# Side-chain swaps in a minibinder against an archaeal dCTP deaminase

The surface that the binder covers on this archaeal dCTP deaminase is made of a short stretch of helix, the edges of strands and several loops. It offers exposed backbone, small nonpolar patches and a number of charged side chains. The binder is a helical protein of 76 residues that meets it with its first and third helices.

Target sequence: MILGSSELRRLISEIKLVENYNADYIEGAGIDVRVGKIFHLKSGAKLTTSERVLPEVEELQDSRFVLKPEHYVLIQTMEKVNMPLDLCARMLPRSTVQRSGVYQFHAFIDPGYSGQLTFGMKNLGNHEFEFEKGTKIAQLIFEEVKGEAKGYKGRYQGGKVT

Starting binder sequence: QLTFDQLADLSNKEHYLVQRNPAGDHSLENFEIAIEQLEEMAEEAESDEEREDIEDLLEQVRNHHELAKELMAAHQ

A model of the two together, with the target as the first chain:
Amino acid sequence: MILGSSELRRLISEIKLVENYNADYIEGAGIDVRVGKIFHLKSGAKLTTSERVLPEVEELQDSRFVLKPEHYVLIQTMEKVNMPLDLCARMLPRSTVQRSGVYQFHAFIDPGYSGQLTFGMKNLGNHEFEFEKGTKIAQLIFEEVKGEAKGYKGRYQGGKVT
Amino acid sequence: QLTFDQLADLSNKEHYLVQRNPAGDHSLENFEIAIEQLEEMAEEAESDEEREDIEDLLEQVRNHHELAKELMAAHQ
């Protein structure tokens, strides 16, 4: 079952389900998250059956960024989650971003995960997309996990930038 | 000496127990022990990939520890 706004407000208050959030951004069945940090990829990467070489990243310091056609950035949210073992979460892009020709790449947010959230954006359109830190960029939704979950196992899907 | 998986399980379970009952009588020692062991494991890691996995879990345990302190303090 997806958690509605009253349950989200309760868990935020009782267990700090989400930190560094804007209460005005709690929606009917989710919460909007904002651009915190923006990163460029600065190297290639490798992933084989025996080898993993993560890409290098560079954090952009400016508050405003223009995402050019075919370019890619990583976004870390301002918001931090503290997932209990009986919840998972997902992010969905805002429709304005999709309709601007920009695609977002989201990962599953595991039970037990605690930290900020990271996702990728690529401009698939033919025109520039300008945005800034603090802008609402995606919606976070929370779902109950049926049965016992063991929790996050240390892989950083959706959390760590690299 | 606990394994990587056992340290992850320990931190996840303790994190959940604190969240379910922040006013309860909890010890933070399990988080501190896990942090110390993971720090040692990261120093002894034989590959970059192994170290990266250990450092990711270490960040999670540190986040669980900080939240536990905040929740327990707020419900004193």

All structures here are predicted, and every change in binding is calculated from them rather than measured. Each step makes one or more swaps in the template, meaning the best design so far, and is compared with it.

## Step 1: D53E

Predicted affinity falls sharply with D53E. In the template, D53 on the third helix forms a salt bridge with target R52, while the variant yields no reliable complex. Glutamate keeps the charge and adds one methylene, so reach may matter here, although the contacts cannot establish a cause.

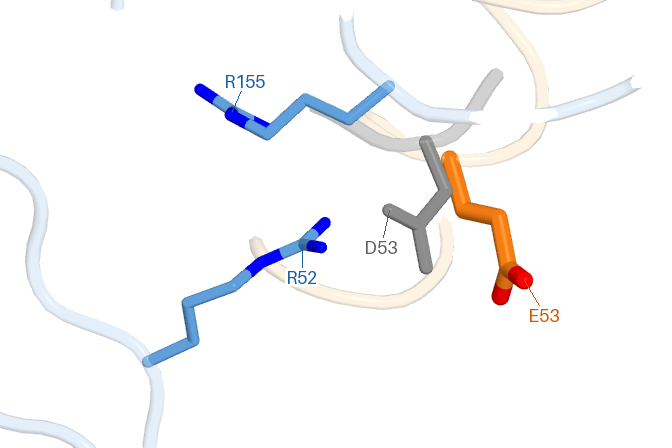
Binder swap D53E near target R52 and R155, with the old side chain gray, the new one orange and target residues blue. The close-ups each come from a single predicted structure, whose polar contacts are dashed; the text counts only contacts that most of the models share.

## Step 2: Q19S, E52H and D56E

Together, Q19S, E52H and D56E are strongly disfavored by the calculation, which cannot place the binder with confidence. Binder Q19 normally rests on target I15 and P84 and hydrogen-bonds to the N82 backbone. Binder E52 pairs with target R52, and binder D56 bonds to target Y152 and the R155 backbone. Any of the three swaps could be responsible.

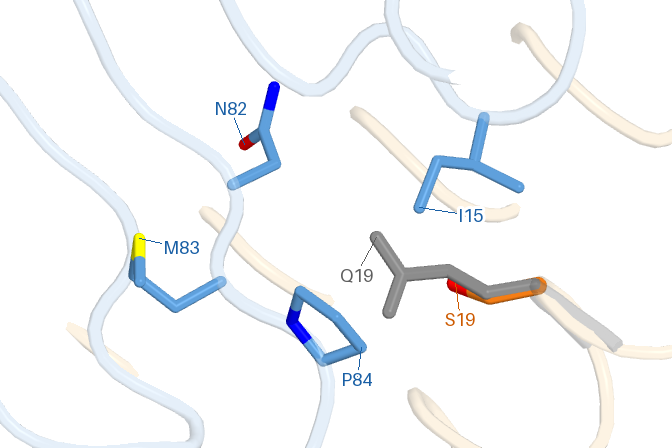
Q19S, laid onto the template's pose, beside target I15, N82, M83 and P84.

## Step 3: Q19E

With Q19E alone, computed binding drops steeply and the pose becomes uncertain. Glutamate has nearly the shape of glutamine, but cannot donate a hydrogen bond to a backbone carbonyl. It would also bring a charge against target I15 and P84, which probably adds to the cost.

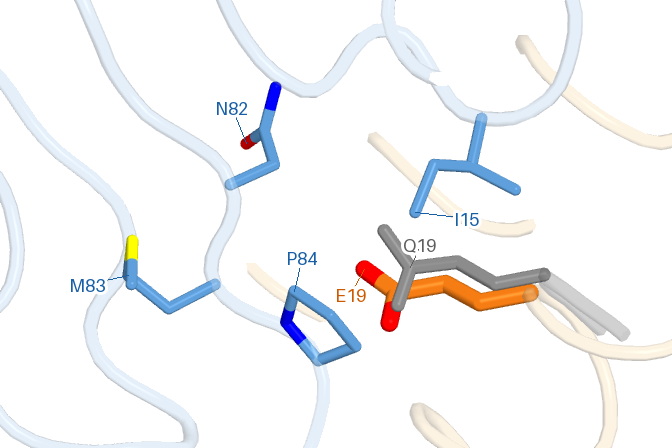
Q19E among target I15, N82, M83 and P84.

## Step 4: Q60N

Q60N raises predicted affinity and becomes the template. Midway along the third helix, the glutamine lies against target Y113 and Y152 and hydrogen-bonds to the S114 backbone. Asparagine keeps the S114 bond and the Y152 contact and adds a bond to the G112 backbone, while binder N63 gains contact with target K80. The shorter amide appears to fit this exposed backbone better.

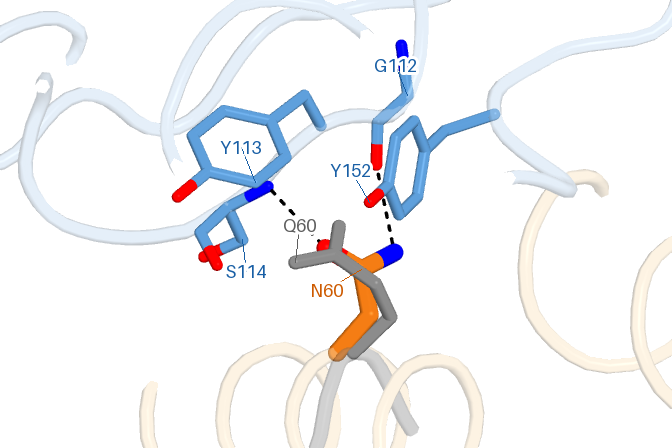
Q60N with target G112, Y113, S114 and Y152.

## Step 5: H15F, I54V and A74E

The calculation strongly disfavors H15F, I54V and A74E as a set, and offers no dependable pose. Of the original binder residues, only H15 has a steady contact, a hydrogen bond to the target M83 backbone. Phenylalanine cannot make that bond, but this step does not isolate its effect.

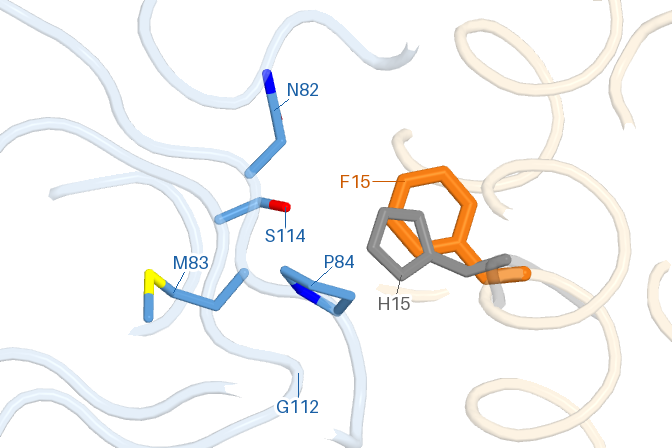
H15F near target N82, M83 and P84.

## Step 6: F4V, N12D and N60D

Computed binding goes far down with F4V, N12D and N60D, leaving the binder's placement unresolved. Binder F4 only grazes target K153. The two asparagines, however, hydrogen-bond to target backbone, N12 at K150 and Y152, and N60 at G112 and S114. Replacing both amides with carboxylates removes donors and is a plausible cause.

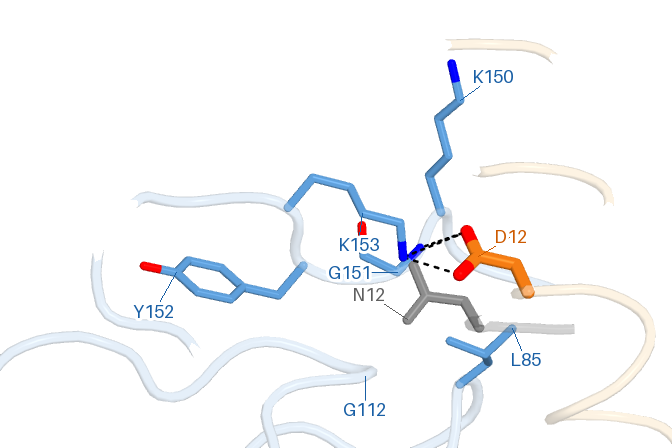
N12D near target L85, K150, G151 and Y152.

## Step 7: I54V, L67V and A74E

Predicted affinity rises with I54V, L67V and A74E, and all three are carried forward. Binder position 54 still has no steady contact, and V67 touches target K16 and N82 as the leucine did. The new E74 forms a salt bridge with target K16, while binder E70 trades its own bridge to that lysine for packing. On the first helix, H15 gains contact with target N82, and Q19 adds a bond to the target I15 backbone. The new charge pair may help, but the gain belongs to the set.

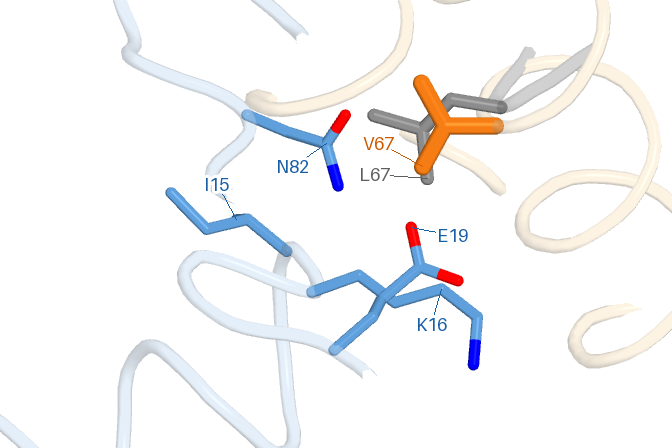
L67V beside target I15, K16, E19 and N82.

## Step 8: L71E

L71E brings a large fall in predicted affinity, with no trustworthy complex. The leucine, late in the third helix, covers target I15 and K16. Although a glutamate might pair with the lysine, this spot seems to need a nonpolar partner for the isoleucine.

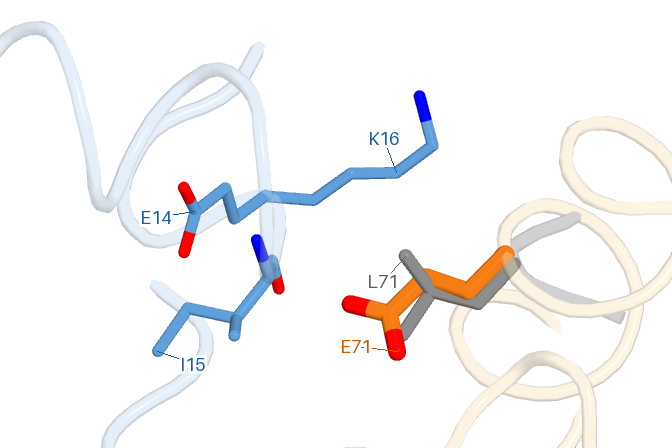
L71E, superposed on the template's pose, beside target E14, I15 and K16.

## Step 9: Q19M

Computed binding goes down with Q19M. Methionine packs against target I15, N82 and P84, but gives up glutamine's bonds to the I15 and N82 backbone. Binder H15 also loses its bond to target M83, and binder E52 and V67 each lose a packing contact. The penalty is milder than for Q19E, which suggests that a neutral chain of similar length does part of the job and the amide does the rest.

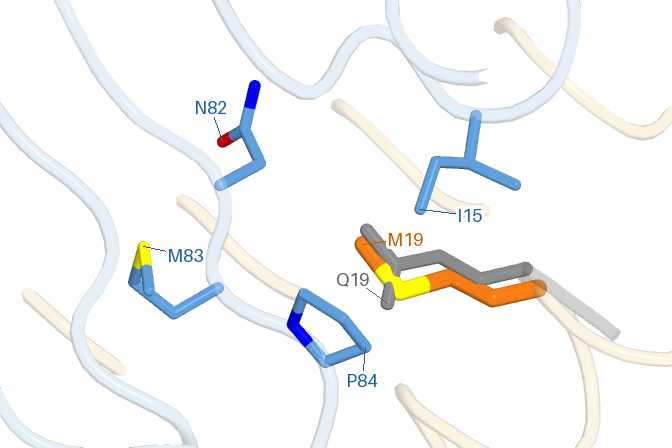
Q19M among target I15, N82, M83 and P84.

## Step 10: N12W, L57D and V67Q

The combination N12W, L57D and V67Q is heavily disfavored by the calculation, and no pose is credible. Tryptophan may crowd the site where binder N12 fits against target L85, G151 and the Y152 backbone. The other swaps put a charge at binder L57, which just brushes target G154, and a polar group where V67 meets target K16 and N82. Their effects cannot be separated.

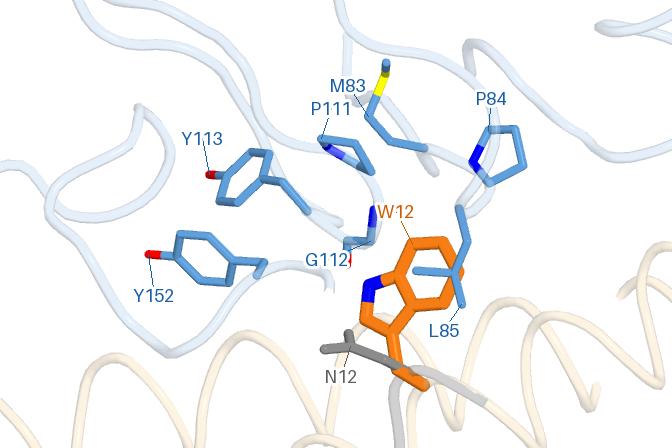
N12W, laid onto the template's pose, near target P84, L85, G112 and Y152.

## Step 11: D53E, D56N and L71F

Predicted affinity falls a long way with D53E, D56N and L71F, and the binding mode is uncertain. Binder D56 bonds to target Y152 and the R155 backbone, while L71 lies on target I15 and K16. Since D53E fared badly by itself, little follows about neutralizing the first or enlarging the second.

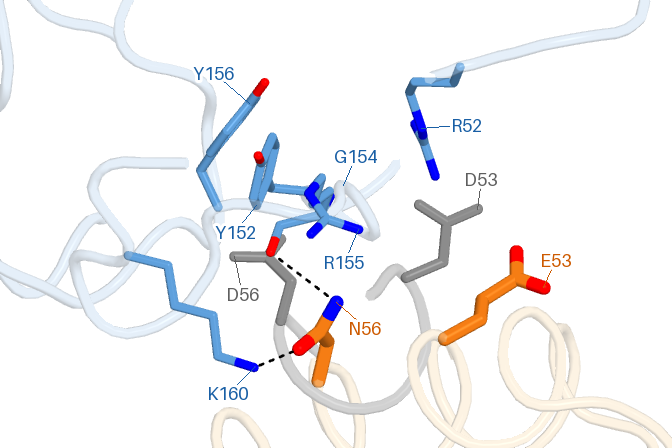
D56N and D53E near target R52, Y152, G154 and R155.

## Step 12: Y16H, D53Q and H64N

Y16H, D53Q and H64N send computed binding sharply down, without a convincing pose. Binder Y16 spans target P84, L85 and D86 and hydrogen-bonds to D86, which the shorter histidine may not reach. D53Q removes a charge facing target R52, and H64N alters the binder's link to the target G112 backbone. Each could contribute.

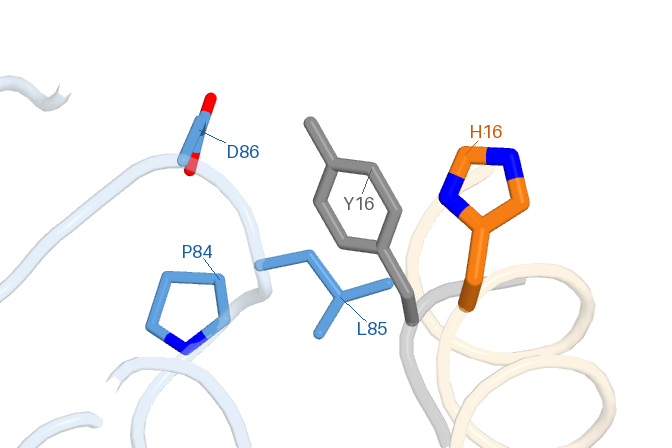
Y16H, overlaid on the template's pose, with target P84, L85 and D86.

## Step 13: Q6E, E14K and H15F

The calculation favors Q6E, E14K and H15F, which join the template. Binder positions 6 and 14 have no steady target contact before or after. F15 keeps the histidine's packing on target N82 without its bond to M83, and binder E70 no longer touches target K16. These contacts do not explain the gain. All three swaps from step 5 are now present, so their effect appears to depend on the surrounding sequence.

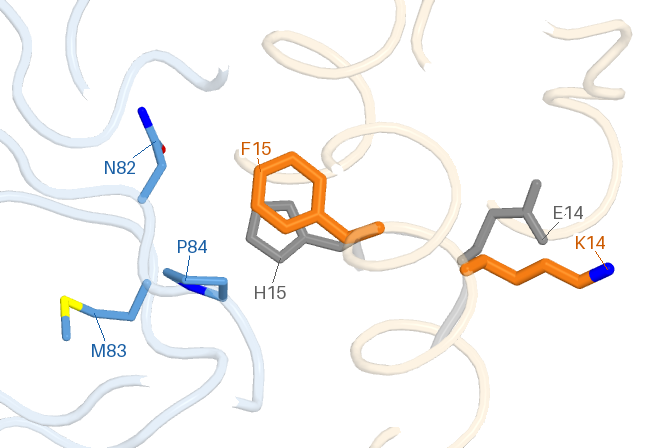
H15F and E14K, with target N82, M83 and P84.

## Step 14: N63W

N63W lowers predicted affinity. Tryptophan keeps the asparagine's packing on target K80 and S114 but loses the hydrogen bond to the S114 backbone. A salt bridge gained between binder E59 and target K160 does not make up the difference. A small polar side chain seems to suit this strand better than a large ring.

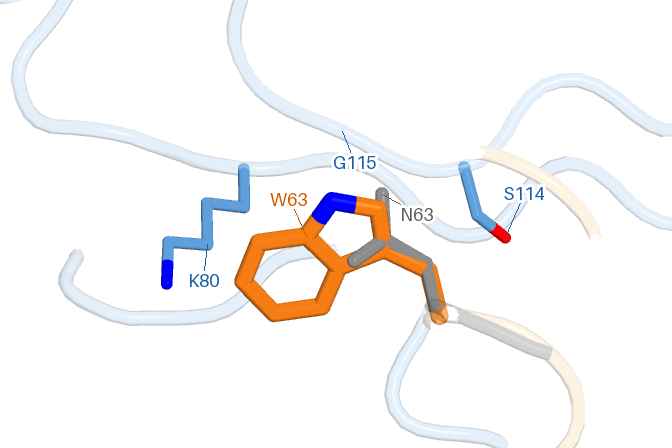
N63W beside target K80, S114 and G115.

## Step 15: E49K, D53E and N60Q

A large drop in computed binding follows E49K, D53E and N60Q. Binder E49 packs against target R52 and bonds to it through its own backbone, whereas K49 only skims target S50, perhaps repelled by the arginine. Binder E53 does keep the R52 salt bridge, but binder E52 loses its contacts with target R52 and L54. Glutamine at position 60 forfeits the bond to target G112, consistent with step 4.

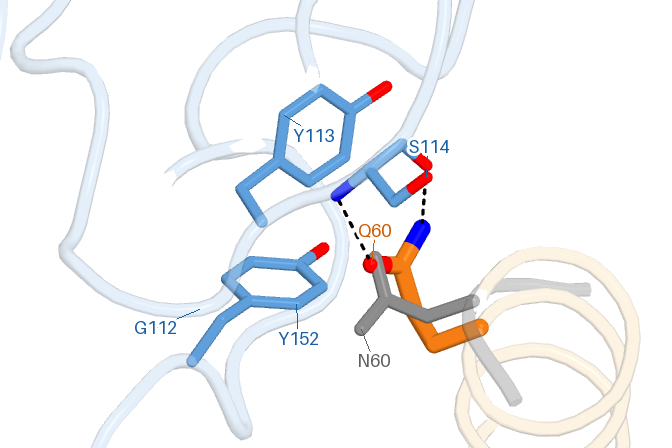
N60Q with target G112, Y113, S114 and Y152.

## Step 16: F15M, E50K and D53F

With F15M, E50K and D53F, predicted affinity falls substantially. Binder M15 keeps only faint contact with target N82, and K50, at a previously unengaged position, grazes target V161 and T162. F53 trades the R52 salt bridge for packing on target Y156, Q157 and V161. Binder E49 and E52 lose their bonds to target R52 as well, so the breakup of this acidic cluster is a likely cause.

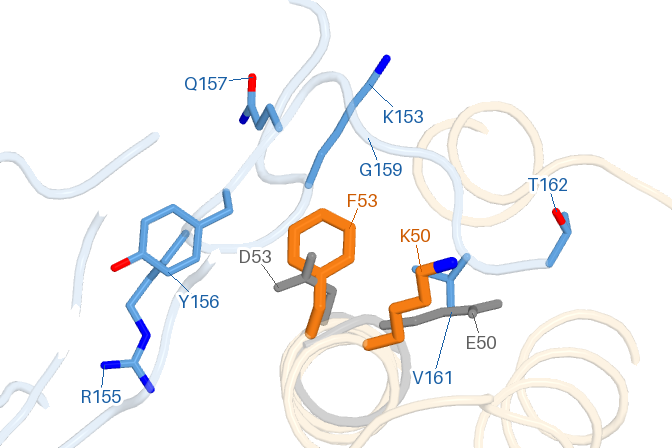
D53F and E50K near target R155, Y156, Q157, V161 and T162.

## Step 17: Y16I

Y16I is strongly disfavored by the calculation. Isoleucine still touches target P84 and L85, but loses both the packing and the hydrogen bond at D86. Nonpolar contact alone appears insufficient, and tyrosine's length and hydroxyl probably both matter.

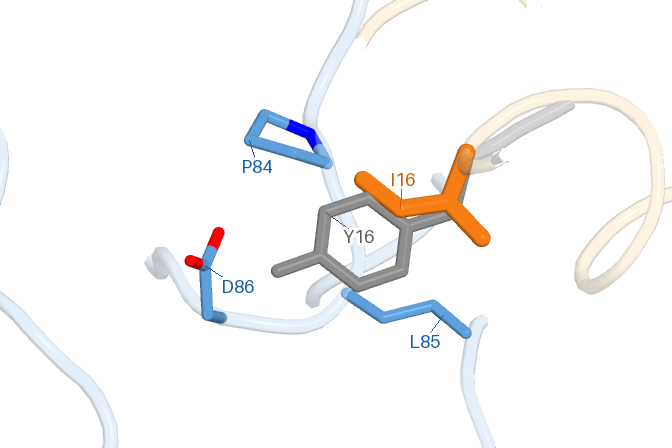
Y16I beside target P84, L85 and D86.

## The resulting design

The best design is the template from step 13, carrying Q6E, E14K, H15F, I54V, Q60N, L67V and A74E. Its predicted affinity is far above that of the start, and its interface is modelled with confidence.

Final binder sequence: QLTFDELADLSNKKFYLVQRNPAGDHSLENFEIAIEQLEEMAEEAESDEEREDVEDLLENVRNHHEVAKELMAEHQ

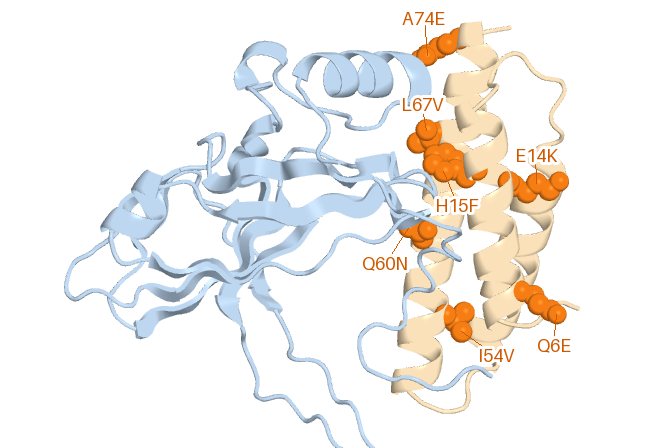
The final complex, with the target pale blue, the binder pale orange and side chains that differ from the start as orange spheres.

## What the target asks of a binder

The predictions favor neutral amides facing the target's exposed backbone. Single swaps support binder Q19 at target I15 and N82, the short N60 at G112 and S114, and N63 at S114. Binder N12 and H64 make similar backbone bonds, as D56 does with target Y152 through a hydrogen bond of another kind, but these three were changed only in groups.

They also favor tyrosine at binder position 16, reaching across target P84 and L85 to D86, and leucine at 71 against target I15 and K16. Binder F15 and V67 pack on target N82, and E74 pairs with target K16, though none has an isolated benefit. Target R52 is best served in these models by binder E49, E52 and D53, with aspartate preferred to glutamate at 53.

The calculations argue against a negative charge at binder 19 or 71, trading the amide at 19 or 63 for a greasier side chain, lengthening 60, shortening 16, and disturbing the acidic cluster around target R52.